Scientist: The target is the putative HNH nuclease YajD from Weissella: MPRVHRCYYHDCRKTVSLGERYCDEHAGLIQRNTQSDKDYDNRRHRDVERDNRHRFYKSKPWRKLRLIILDRDMNLCQYCALNNRVTVADMVDHIVPREVDESMELEADNLVASCNSCHRLKQDWEQRHYGTGQRNKLDSNAILIKDIHFIKEVFKDAKN

The starting design is a 63-residue minibinder: QFDPEKARRQYQEALERFRNSAGGGKGTLDLDNPEDREAYEKLRRSYREFRREMREEERRQRQ

Modelled complex:
């Protein structure tokens, strides 16, 4: 049985093959070749990605798992703990970002409680290591870091 | 007897007090500091009670 998922366009119910983001209808809306069309297409891509991210973080599977991780981690920042600091967590962070590998987005071993300060430092490091973030290009050769002890130095100067 | 929602709420209140008192300082404890270590140990005691209540509730639900 072929594997499929829903088109990523907001409120679209069409299915597409794994590896494709949009159905034929919405893929066509994004592909234009003029400079004005390129600027419009760039804004549309950002809007779609923002909407998809919003839907994930509002989803019931995520909201339930987030509570489990917070309970597991004492509601304490696990990145601060690497440097013998204790800070109440503000959120749950993906060790390997969703932008890099969505297959781990609901894996408990890929999730840790984090304070906002460490999360910001982690995001900066991720841009350098993986090429994540707006206007950046993912580095397909970057080694996935799944054990936070390898990046302990990223967090040593976090300000809370 | 066992009230996991009360225990969770009590732990959340302990976390809130911890967050608010640490805001008067740096908002972060340093476990190399003895006073900070003692505050952390108080939080850990509340957490252990919360986890104990959760495990007992899970045991009852499986029976």

Where do they meet?

Colleague: The site runs from the target's helical D71 and R72 into loop residues M74 to L76, and takes in N84 to D90 and N160. The binder covers it with two helices and the loop between them. Residues numbered 71 and up here are the target's, and lower ones the binder's. No measurements support these structures or binding outcomes; all are predictions.

Scientist: The first step pairs L15I with Y47F. Binder L15, in helix 1, rests on target N75 and V88. Y47, in helix 2, lies against M74 and hydrogen-bonds to D71's backbone. What happens?

Colleague: Computed binding goes down. I15 keeps the same partners, while F47 holds M74 but loses the hydrogen bond. The missing hydroxyl is a plausible cause, though the pairing leaves that open.

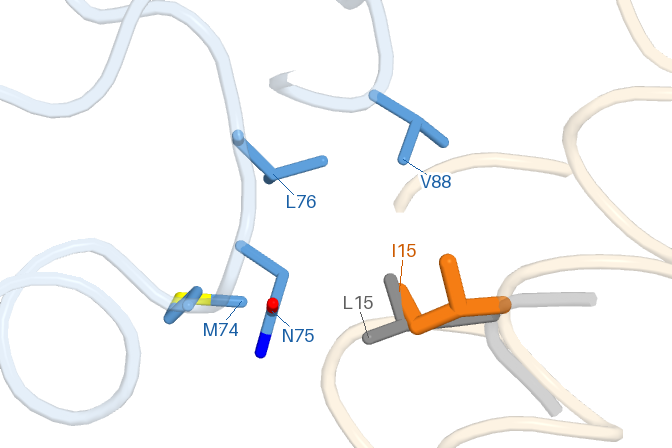
L15I near target M74, N75, L76 and V88, with the old side chain gray, the new orange and target residues blue. Only one of the repeated predictions is pictured each time, with dashes for its possible hydrogen bonds; only those that persist from model to model count as bonds in the text.

Scientist: What about G27S? That loop glycine only grazes target V86, T87 and N160.

Colleague: It gives a predicted loss. Serine grazes the same residues. Elsewhere, binder R51 replaces R8 in a salt bridge to D71, and F50 leaves D71. The local contacts don't explain the result.

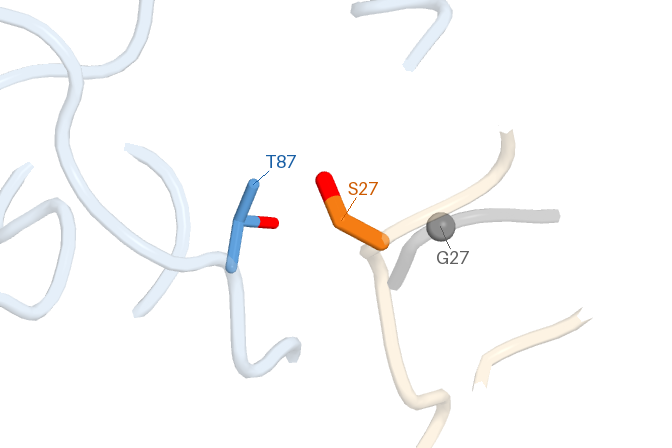
G27S beside target T87.

Scientist: Loop residue L29 meets target V86 with both its side chain and a backbone-to-backbone hydrogen bond. How does L29D fare?

Colleague: Computed binding drops sharply, and the binder cannot be placed reliably. A charged carboxylate is probably costly to bury against valine.

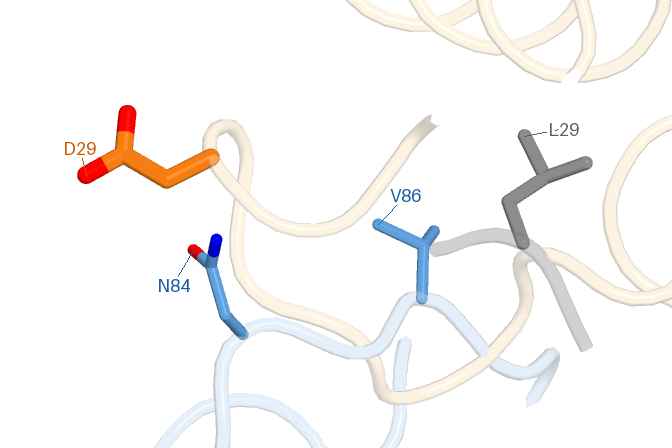
L29D laid onto the earlier design's pose, by target N84 and V86.

Scientist: And L43A, where the helix 2 leucine sits against target L76?

Colleague: That is a far poorer predicted binder, with no dependable bound arrangement. Alanine is likely too short to maintain the hydrophobic contact.

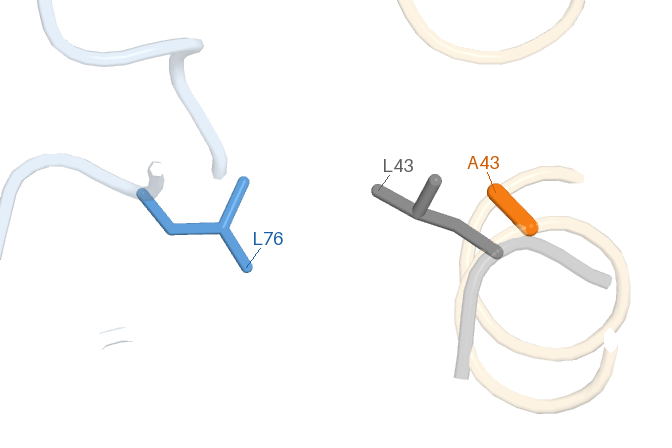
L43A beside target L76.

Scientist: Suppose L29F, at the V86 contact, comes with Y47Q, at the contact with D71 and M74.

Colleague: The predicted loss is large, and the binding geometry is uncertain. Phenylalanine may crowd the loop, or glutamine may cover M74 poorly; this step cannot separate them.

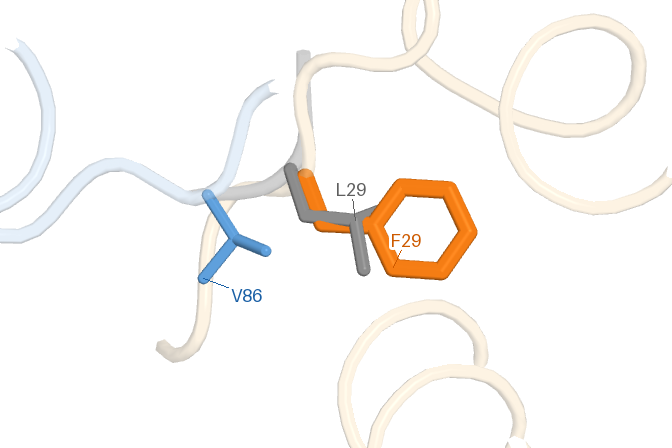
L29F beside target V86.

Scientist: What does Y47K do alone, replacing the ring that lies on M74?

Colleague: Computed binding goes down steeply, again without a trustworthy placement. Although target D71 is acidic, a flexible positive side chain apparently cannot substitute for the ring and hydroxyl.

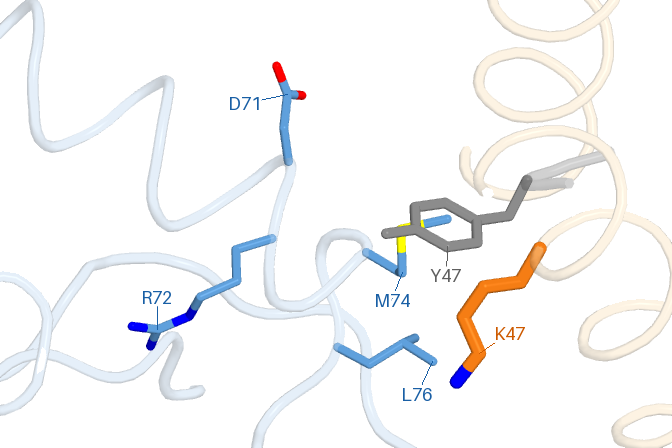
Y47K among target D71, R72, M74 and L76.

Scientist: Next come R8M and D32N. In helix 1, R8 forms a salt bridge with target D71; in the loop, D32 hydrogen-bonds to N84.

Colleague: Together they make a poorer predicted binder. M8 has no lasting target contact and N32 only brushes N84, although R51 picks up D71. Either lost polar interaction could matter.

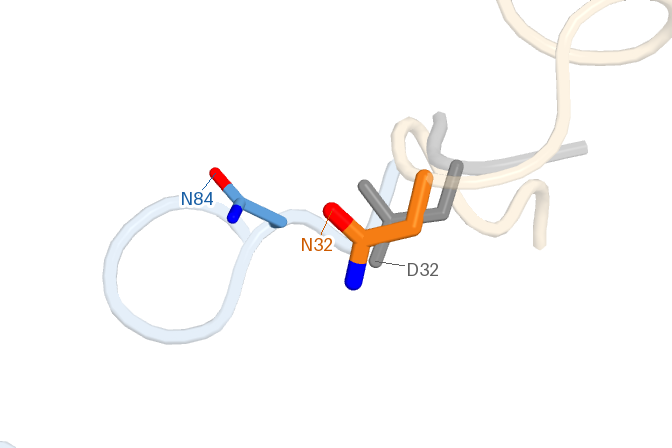
D32N beside target N84.

Scientist: How about Y47L, putting an aliphatic side chain where tyrosine meets D71 and M74?

Colleague: A large predicted loss follows. Leucine scarcely reaches M74, binder R8 and F50 lose D71, and L43 loses L76. Hydrophobicity alone seems insufficient, and tyrosine may steady the surrounding contacts.

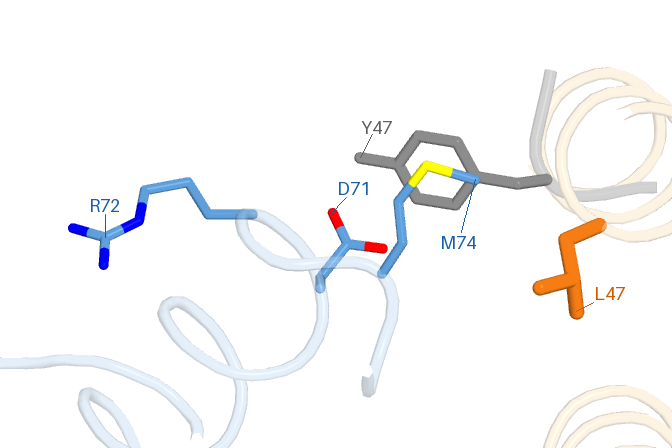
Y47L near target D71, R72 and M74.

Scientist: Loop residue K26 makes only glancing contact with target N160. What comes of K26M?

Colleague: Computed binding falls, so the starting design is still the current lead. Methionine touches N160 just as lightly, and the contacts offer no explanation.

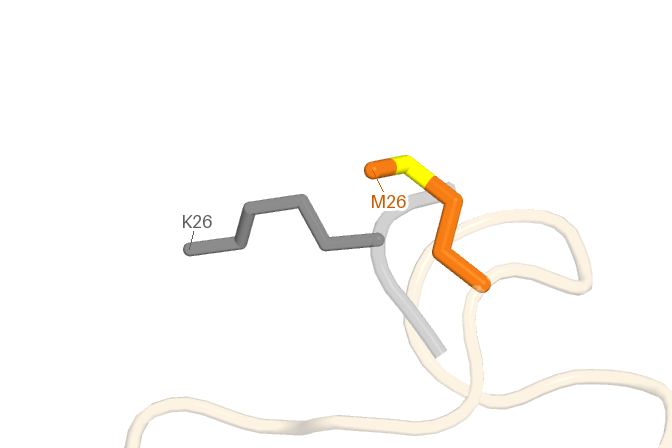
K26M, with no target residue close enough to draw.

Scientist: And L43W, at the leucine that leans on target L76?

Colleague: It is a poorer predicted binder. Tryptophan keeps L76, while R51 takes over D71 from R8 and F50. Taken with alanine, this suggests a space suited to leucine's size.

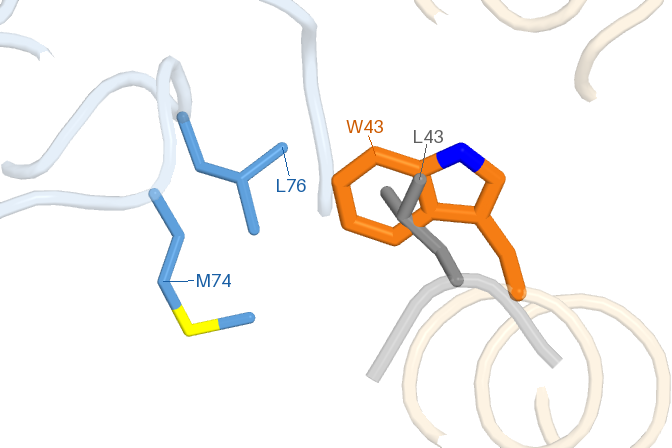
L43W near target M74 and L76.

Scientist: F50, in helix 2, rests against target D71. What does F50Y do?

Colleague: Computed binding goes up, and this becomes the current lead. Y50 keeps the packing and adds a hydrogen bond to D71, probably because its hydroxyl offers a polar partner that phenylalanine lacks. R51 replaces R8 at D71, while the R19 salt bridge to D90 and the D32 bond to N84 disappear.

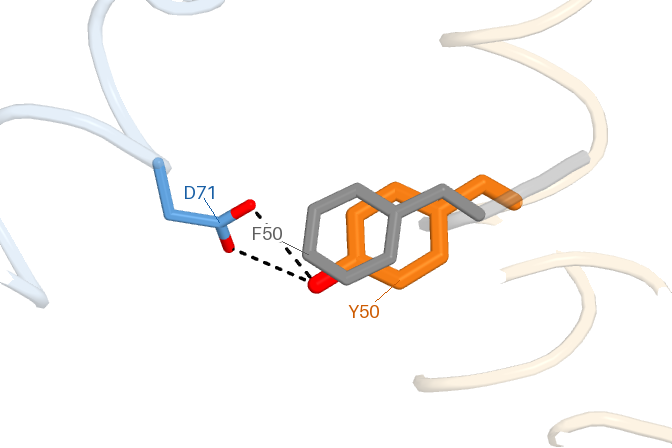
F50Y beside target D71.

Scientist: On that background, take Y11L with E35A. Y11, in helix 1, hydrogen-bonds to target N75 and the M74 backbone; E35, in helix 2, has no stable target partner.

Colleague: The pair brings a large predicted loss. L11 holds no steady contact and A35 gains none. Y50 loses its bond to D71, Y47 a bond to R72's backbone, and L43 a contact with M74, though R19 and D32 regain polar contacts. Losing tyrosine's bonds seems the likelier cause, but it isn't isolated.

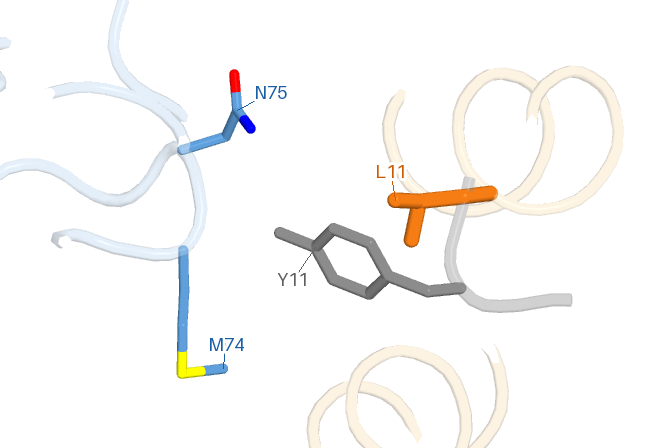
Y11L near target M74 and N75.

Scientist: What of F18L with G27S? F18, in helix 1, covers target V86 and V88, while G27 skims V86, T87 and V88.

Colleague: That is a predicted gain, and both replacements join F50Y in the current lead. L18 keeps only V88, and S27 still skims its neighbors, so the contacts don't reveal why. G27S alone was unfavorable earlier, but on a different background, so neither replacement can take sole credit.

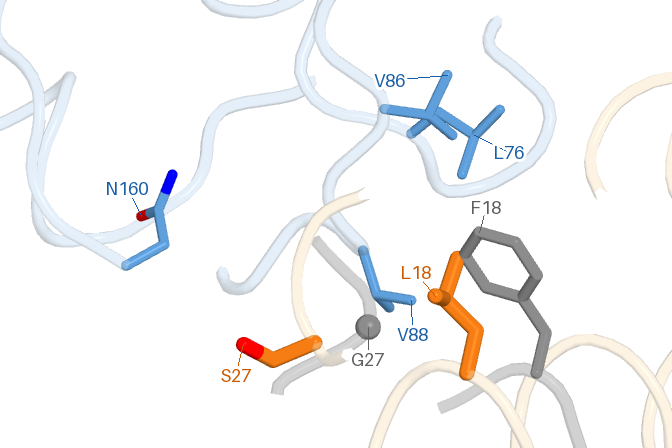
F18L and G27S with target L76, V86, V88 and N160.

Scientist: Now Y11H with R51K. Y11 bonds to target M74 and N75, and R51, in helix 2, forms the salt bridge to D71.

Colleague: This is a much poorer predicted binder. K51 preserves the bridge, but H11 finds no steady partner. L43 and R44 lose M74, and Y47 loses R72. Histidine may be too short to reach tyrosine's partners, though lysine could contribute.

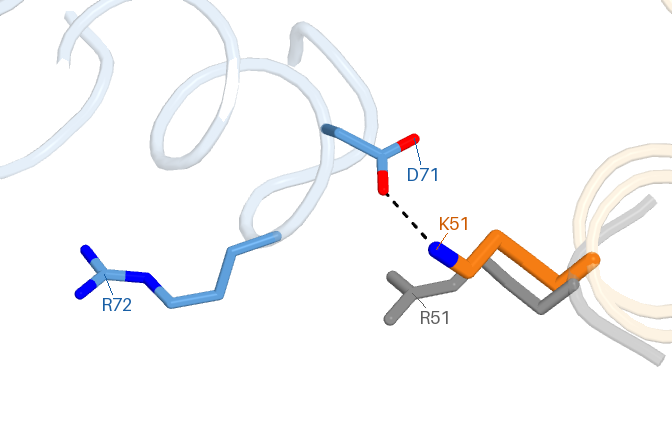
R51K near target D71 and R72.

Scientist: And if Y11H, at those same bonds, comes with S21G, at a loop serine with no regular target contact?

Colleague: Computed binding goes down, though less severely. H11 just brushes M74, G21 stays uninvolved, and R44 loses M74. Every pair that removes Y11 fares worse, which suggests that its reach and hydroxyl matter.

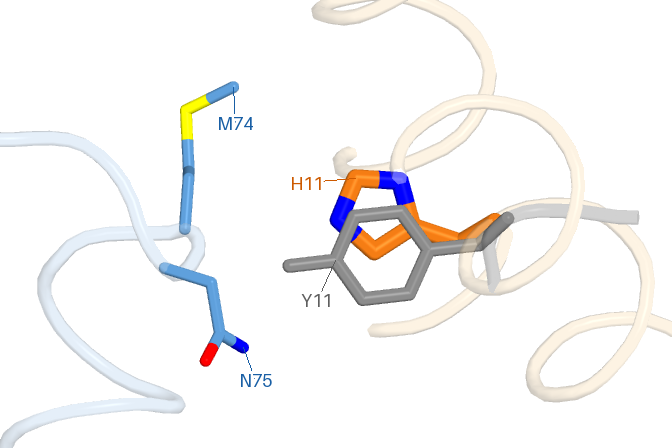
Y11H near target M74 and N75.

Scientist: Consider Y40D with Y47R, both in helix 2. Y40 lies on target V86; Y47 covers M74 and bonds to the backbones of D71 and R72.

Colleague: The predicted loss is large. D40 hardly reaches V86, and R47 keeps M74 without either bond. Other contacts rearrange, with Y11 losing N75, and L43 and R44 losing M74. Both the charge beside valine and the missing bonds could be responsible.

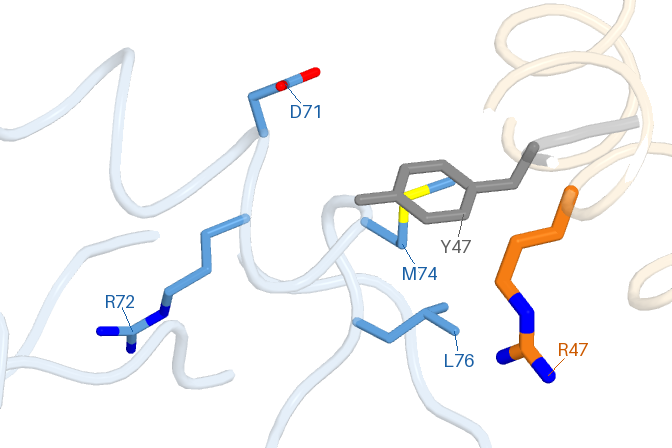
Y47R among target D71, R72, M74 and L76.

Scientist: What about Y47F alone, at that same contact with D71, R72 and M74?

Colleague: Computed binding declines. The ring stays on M74, but both backbone bonds vanish, and L43 loses M74. This isolates the hydroxyl as useful. The larger losses with leucine and lysine, on the starting design, suggest that the ring helps too.

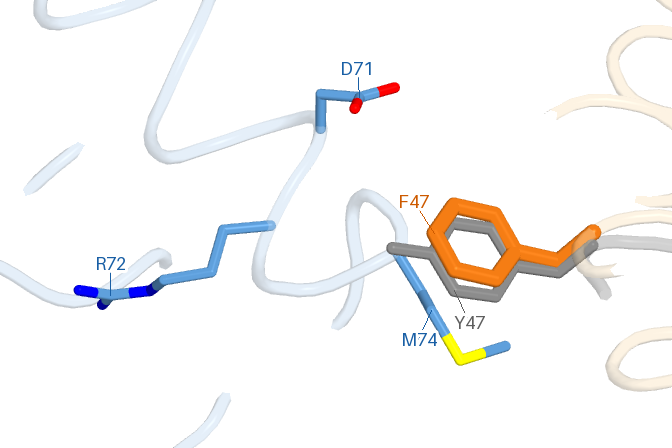
Y47F near target D71, R72 and M74.

Scientist: Which design comes out best overall?

Colleague: The one carrying F18L, G27S and F50Y, a far better predicted binder than the start, with a confidently modelled interface: QFDPEKARRQYQEALERLRNSAGGGKSTLDLDNPEDREAYEKLRRSYREYRREMREEERRQRQ

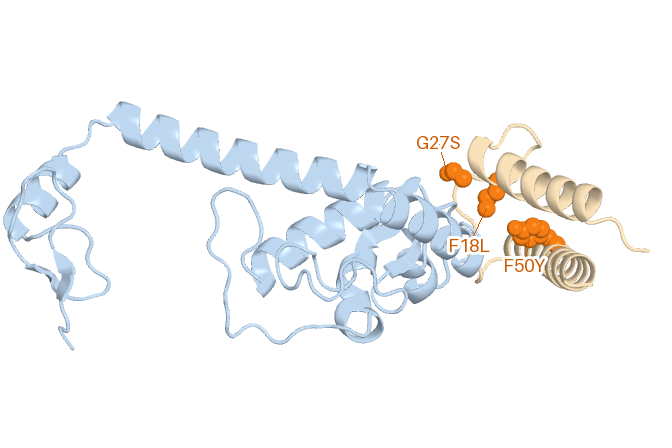
The whole final complex, with the target pale blue, the binder pale orange and the side chains changed by F18L, G27S and F50Y as orange spheres.

Scientist: So what does this target want from a binder?

Colleague: The predictions favor tyrosines around the target's D71 to N75 stretch: Y11 bonding to N75 and the M74 backbone, Y47 covering M74 while bonding to the D71 and R72 backbones, and Y50 bonding to D71 beside the R51 salt bridge.

They also favor fitted nonpolar contacts, with L43 on target M74 and L76, L18 on V88, and L29, L31 and Y40 around V86. In the model, the binder's loop is fastened by backbone bonds from L29 to V86 and L31 to N84, and by T28 bonding to T87 and N160.

They disfavor a much smaller or larger side chain at binder position 43, an acidic one facing V86, and every replacement tried for Y47 or Y11, though the evidence at positions 11 and 40 comes only from paired changes.